# Side-chain requirements of a minibinder for CutA

The target is the divalent-cation tolerance protein CutA from an unclassified Helicobacter.

Target sequence: MANLGRFIQVKLIENGVQMKIHIITTTFGDLSEAEKIRDLLLGDYLSSCIQIQKIQSSYIWQDKIYNETEYKMSIKTTKKNLKKLKNRILSTHSYEIPEILIYKAKSTKKYLKWHKSSIK

Starting binder: DPPHPHEATPENRRRALERLIELIREARREGRDSERVRRLLDFAFYLYRRHRDRALRRAIEEAAQ

All structures and binding effects described here are computed, and would need confirming by experiment.

## The second helix

The first round makes R39A+D42Q. The binder's Arg39 lies against target Asp39 and Gly43, hydrogen-bonding to the latter's backbone, while its Asp42 grazes target Lys36. If tested, the pair should come out about level with the starting design, which remains the current lead. Ala39 makes no lasting contact and Gln42 still only grazes Lys36, so neither original side chain seems essential.

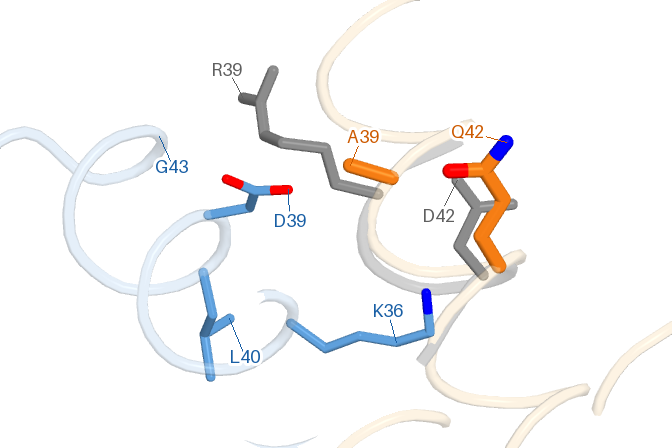
R39A+D42Q beside target Lys36, Asp39, Leu40 and Gly43, with old side chains gray, new ones orange and target residues blue. In every panel, a dashed line is a polar contact in that particular model; the discussion ignores those that don't recur across predictions.

## The N-terminal loop and the second helix

E7R replaces a loop glutamate whose backbone hydrogen-bonds to that of target Glu96. The model suggests that it leaves affinity higher than before, and it becomes the current lead. The backbone bond persists, and binder Pro2 and Pro3 gain contacts with target Trp61. A positive charge probably suits this acidic neighborhood better than a negative one.

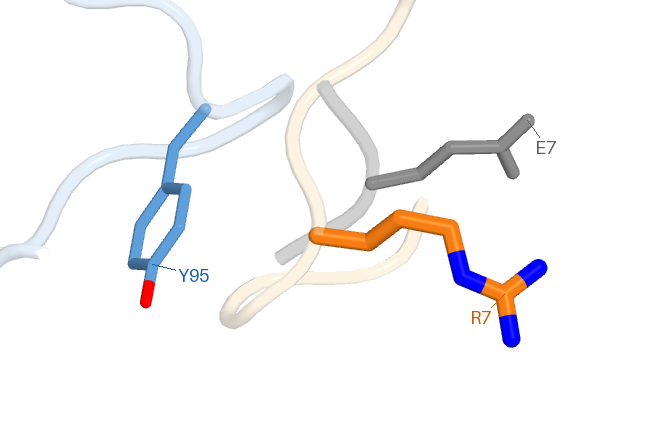
E7R near target Tyr95.

Next comes P2K+H6D. Binder Pro2 rests on target Trp61 and Gln62, and His6 rests on target Tyr59 while hydrogen-bonding to Glu70. Our model estimates that the pair diminishes binding. Lys2 finds no stable partner and Asp6 only brushes target Glu96. Lost ring packing and an acid placed among glutamates could both contribute.

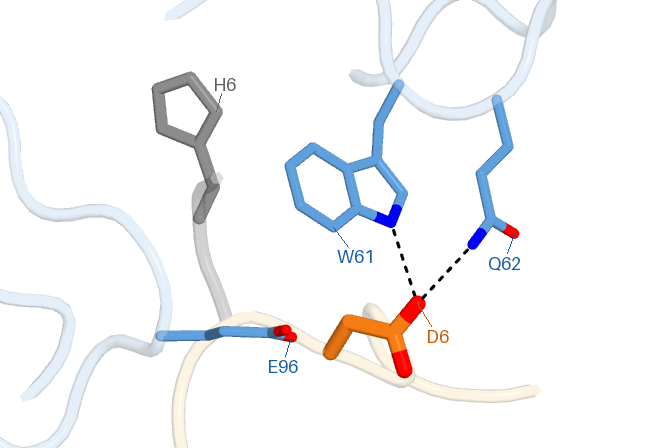
H6D with target Trp61, Gln62 and Glu96, the old binder superimposed on the new pose.

P2Q+L40I changes the same proline along with binder Leu40, which meets the target's own Leu40. Compared with the current lead, this binder shows a predicted loss of affinity. Gln2 keeps Trp61 but not Gln62, and Ile40 scarcely reaches the target leucine. Either loss of packing may be responsible.

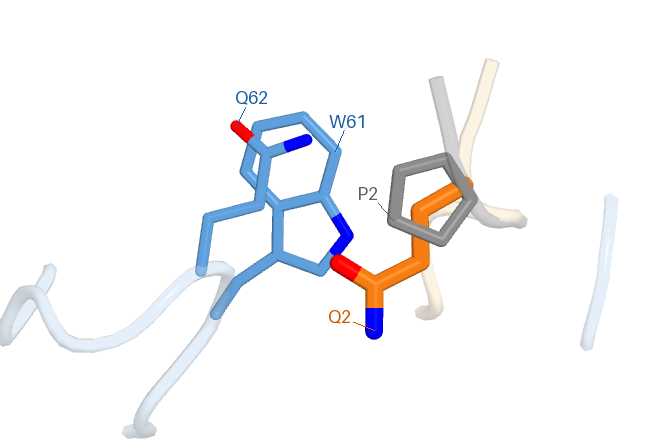
P2Q beside target Trp61 and Gln62.

L40A probes that leucine-to-leucine contact alone. For binding, the substitution is predicted to be harmful. Ala40 hardly touches target Leu40, which suggests that this hydrophobic spot needs leucine's reach.

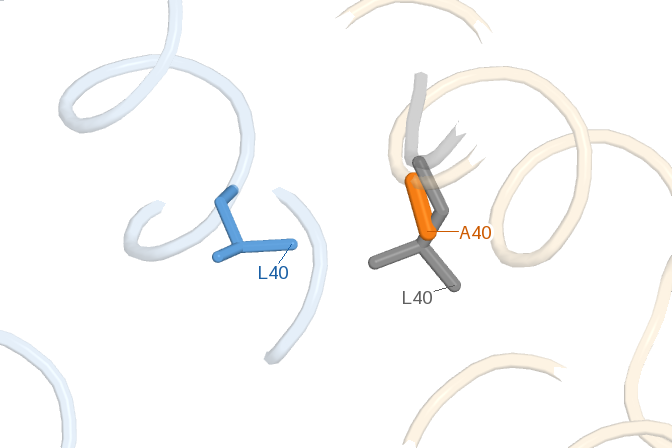
L40A opposite target Leu40.

T9E+Y46W spans both regions. Binder Thr9 lies on target Glu96 and shares a backbone hydrogen bond with Ser94; Tyr46 covers target Ser32, Glu33 and Lys36 and hydrogen-bonds to Asp30. With both installed, the design is expected to prove an inferior binder. Glu9 puts a like charge beside Glu96, and Trp46 keeps the packing but loses the Asp30 bond. Both are plausible costs.

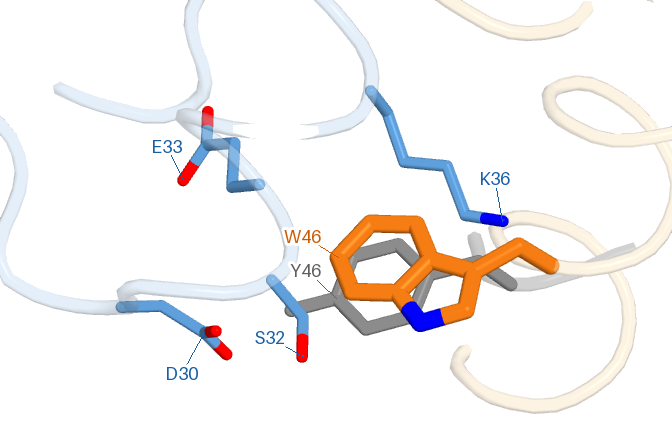
Y46W with target Asp30, Ser32, Glu33 and Lys36.

R7S+R36V removes binder Arg7, with its backbone bond to target Glu96, and Arg36, which forms a salt bridge with target Asp44 but sits near Arg88. If tested, it should fall far behind the current lead. Ser7 keeps the backbone bond, Val36 only skims target Gly43 and Asp44, and binder Asp42 loses a salt bridge to target Lys36. Shedding positive charge beside acidic surfaces may matter, though the share of each site is unknown.

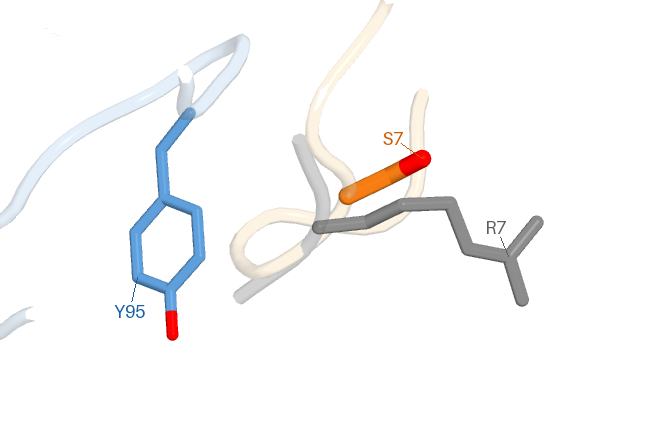
R7S near target Tyr95.

H6N+R7F alters the binder residues that engage target Tyr59 and Glu70 (His6) and the Glu96 backbone (Arg7). The model suggests that it lowers affinity. Asn6 preserves the histidine's contacts and Phe7 the backbone bond, but binder Pro2 leaves target Trp61 and Gln62. The missing charge at position 7 is again a possible cause.

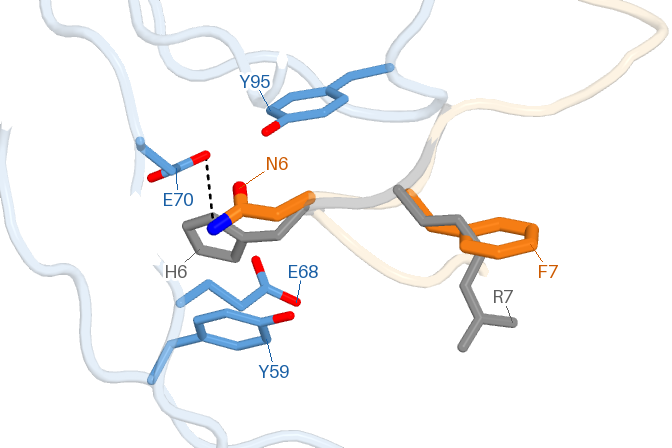
H6N+R7F with target Tyr59, Glu68, Glu70 and Tyr95.

## The two helices

R15L+R36Y replaces binder Arg15, in the first helix and grazing target Ser91, and Arg36, the partner of target Asp44. Our model estimates essentially no change in binding. Leu15 stays peripheral, while Tyr36 packs against target Gly43 and Asp44. The salt bridge therefore looks replaceable, perhaps because new packing and relief of repulsion from target Arg88 offset its loss.

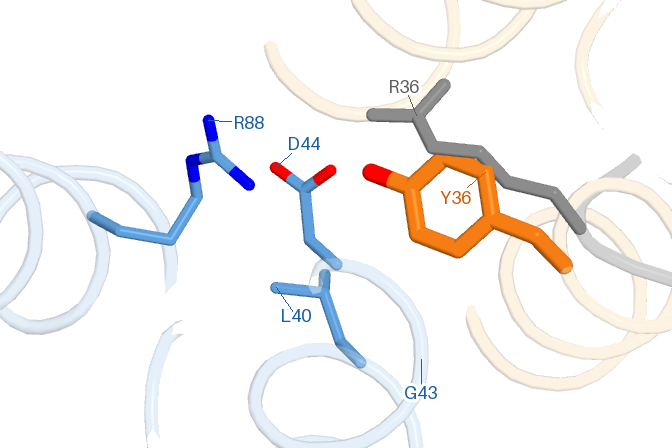
R36Y with target Leu40, Gly43, Asp44 and Arg88.

R36T+L47Y changes the same arginine together with binder Leu47, a second-helix residue without a stable target contact. Relative to the current lead, the design shows a predicted gain in affinity, and both substitutions are kept. Thr36 only brushes Asp44, but Tyr47 packs against target Glu33 and Ser94 and hydrogen-bonds to Glu33 and the Thr92 backbone. A ring with a polar tip reaching unused surface is the likelier explanation, although it is not tried alone.

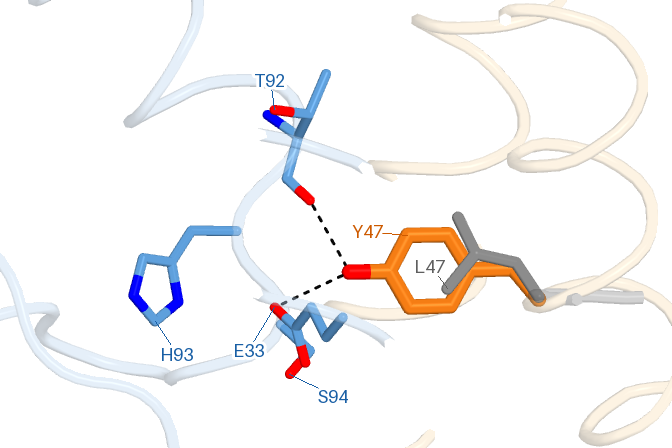
L47Y with target Glu33, Thr92, His93 and Ser94.

## The first helix and its flanking loops

In H4P+N12G, the outgoing binder His4 lies on target Tyr59 and Trp61, with a backbone bond to Glu96, and Asn12 lies on target Ser94 and Tyr95. The pair is predicted to be inconsequential for binding and is not adopted. Pro4 retains only Trp61 and Gly12 makes little contact, but binder Pro5 settles onto Tyr59 and Trp61, possibly compensating.

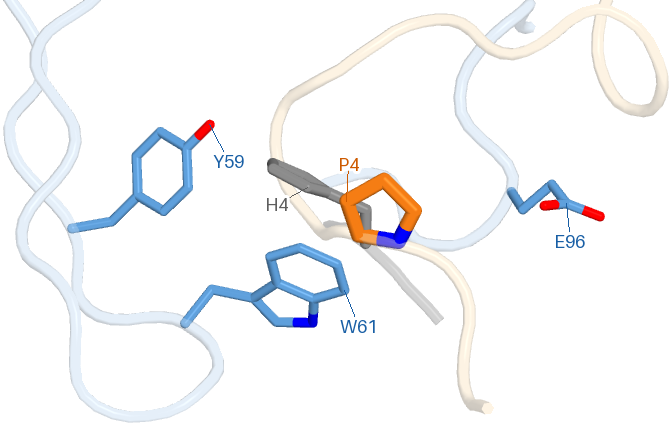
H4P with target Tyr59, Trp61 and Glu96.

N12G+R13Y removes that asparagine again, along with binder Arg13, which grazes target Ser94. With these installed, the design is expected to be a superior binder, and it becomes the current lead. Tyr13 packs against Ser94, while binder Glu11 reaches target Glu96 and Arg15 hydrogen-bonds to the Tyr95 backbone. Glycine may let the helix settle against this target loop as tyrosine adds surface, but their effects are not separated.

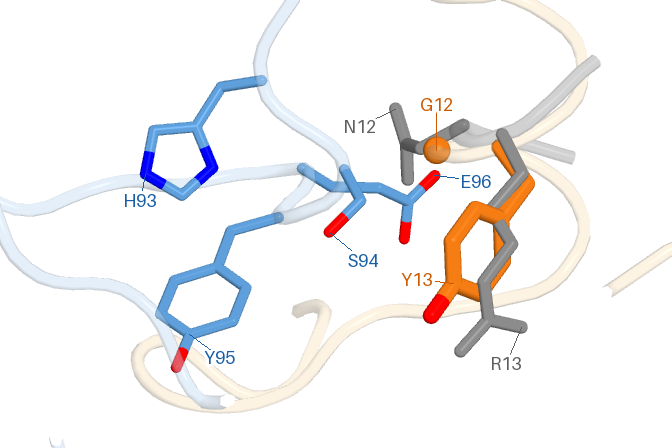
N12G+R13Y with target His93, Ser94, Tyr95 and Glu96.

A16R enlarges the binder alanine that sits against target Thr92. If tested, it should come out far behind the current lead. Arg16 gains hydrogen bonds to the backbone of target His93 and Tyr95, yet binder His6 loses its bonds to Glu70 and Tyr95. The site probably has too little room, so that a larger residue disturbs neighboring contacts.

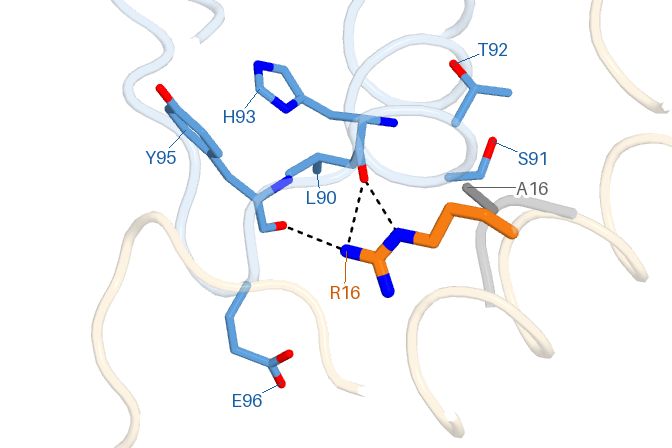
A16R with target Leu90, Ser91, Thr92, His93, Tyr95 and Glu96.

P5W+E11Q replaces binder Pro5, on target Trp61, and Glu11, on target Glu96. The model suggests that affinity ends up lower. Trp5 touches both Trp61 and Ile97, but Gln11 withdraws from Glu96 and binder Pro3 shifts off Glu96 and Ile97. Exchanging a rigid proline for a bulky ring may unsettle the loop.

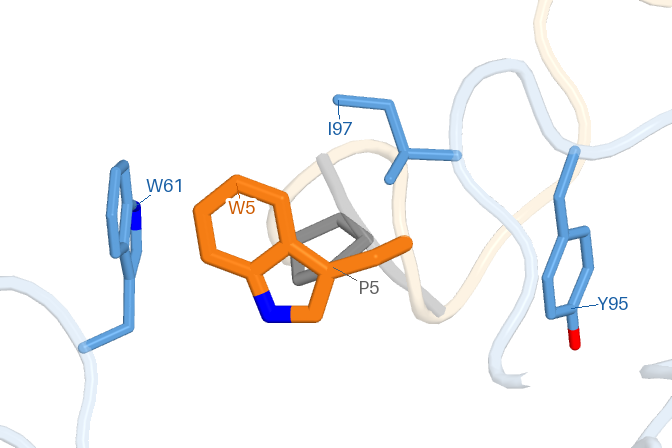
P5W with target Trp61, Tyr95 and Ile97.

A16N+R39N returns to the alanine on target Thr92 and also changes binder Arg39, now only skimming target Asp39 and Gly43. Our model estimates that binding is greatly diminished. Asn16 hydrogen-bonds to the Thr92 and His93 backbone and Asn39 remains marginal, while binder His6 again loses contacts with Glu70 and Tyr95. The resemblance to A16R points to crowding at position 16.

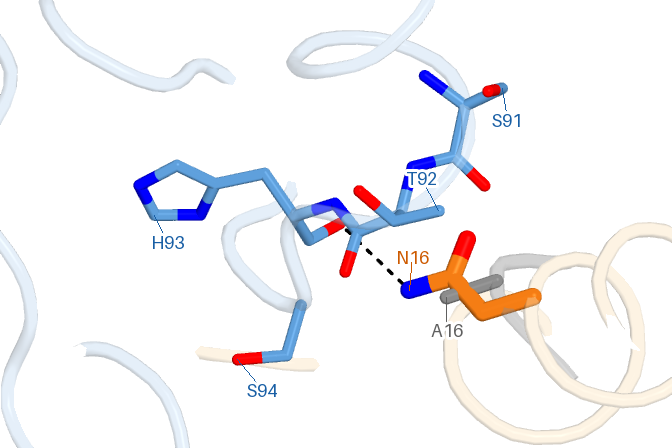
A16N with target Ser91, Thr92, His93 and Ser94.

L20E+R32I changes binder Leu20, lightly touching target Thr92, and Arg32, which forms a salt bridge with target Asp44 from the loop between the helices. Against the current lead, the predicted loss of affinity is large. The binder cannot be placed reliably, so no contacts explain the result. Burying a charge at position 20 and breaking the salt bridge are both conjectures.

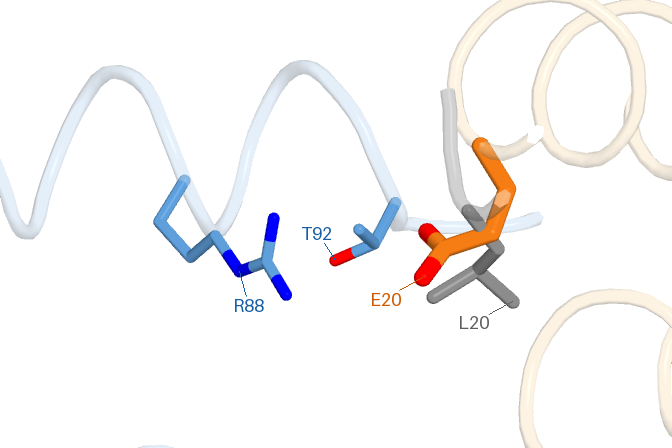
L20E with target Arg88 and Thr92.

H4P+R19A replaces binder His4, on target Tyr59 and Trp61, and Arg19, on target Ser91. The pair is predicted to benefit binding and is carried forward. Pro4 holds Trp61 and Ala19 holds Ser91, while binder Pro5 gains target Tyr59 and Ile97 and His6 gains Glu99. A stiffer loop, or less positive charge near target Arg88, may help; neither substitution is isolated.

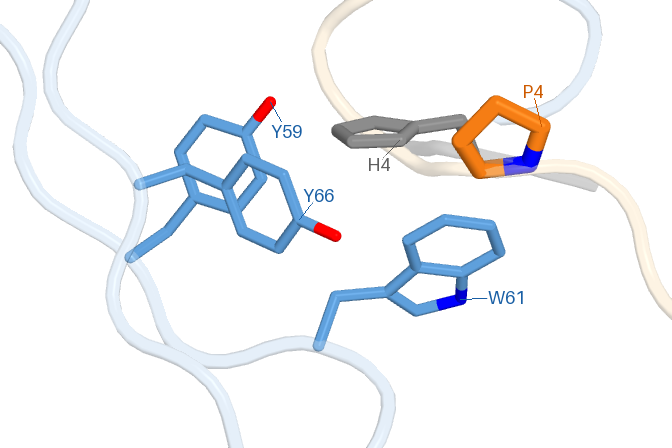
H4P with target Tyr59, Trp61 and Tyr66.

## The complete interface

The best design carries H4P+E7R+N12G+R13Y+R19A+R36T+L47Y. It is predicted to bind far better than the starting design, with a confidently modelled interface.

Final binder: DPPPPHRATPEGYRRALEALIELIREARREGRDSETVRRLLDFAFYYYRRHRDRALRRAIEEAAQ

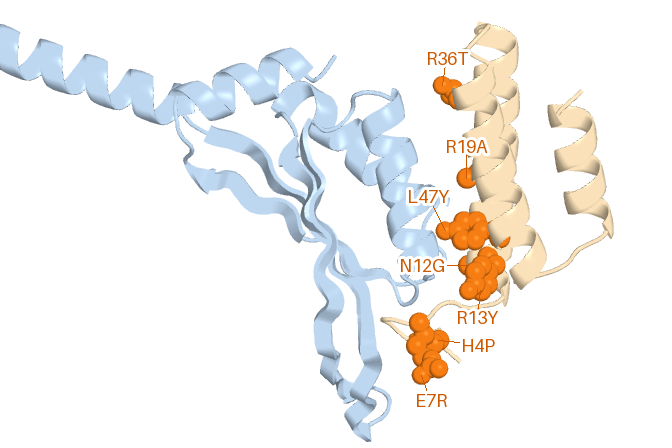
The final complex, with the target pale blue, the binder pale orange and side chains that differ from the start as orange spheres.

The predictions favor a proline-rich loop at binder positions 3 to 5, lying across target Tyr59, Trp61 and Ile97. It is followed by His6, hydrogen-bonded to target Glu70, and Arg7, which in the final model forms a salt bridge with target Glu68. Along the target's Ser91 to Glu96 stretch, they favor small residues at binder positions 12, 16 and 19, an aromatic ring at 13, and Thr9 and Arg15 as hydrogen-bonding partners.

On the second helix, the preferred designs keep leucine at 40, place Phe43 against target Lys36 and Ile37, and use tyrosines at 46 and 47 to combine packing with hydrogen bonds to target Asp30 and Glu33. Binder Arg32 pairs with target Asp44, while positions 36, 39 and 42 appear more permissive.

The predictions argue most clearly against enlarging binder Ala16 or trimming its Leu40. Acidic residues at positions 6, 7, 9 and 20 also look best avoided, although only position 7 is examined on its own. Extra hydrogen bonds bring no predicted benefit when the side chain making them seems too large for its site.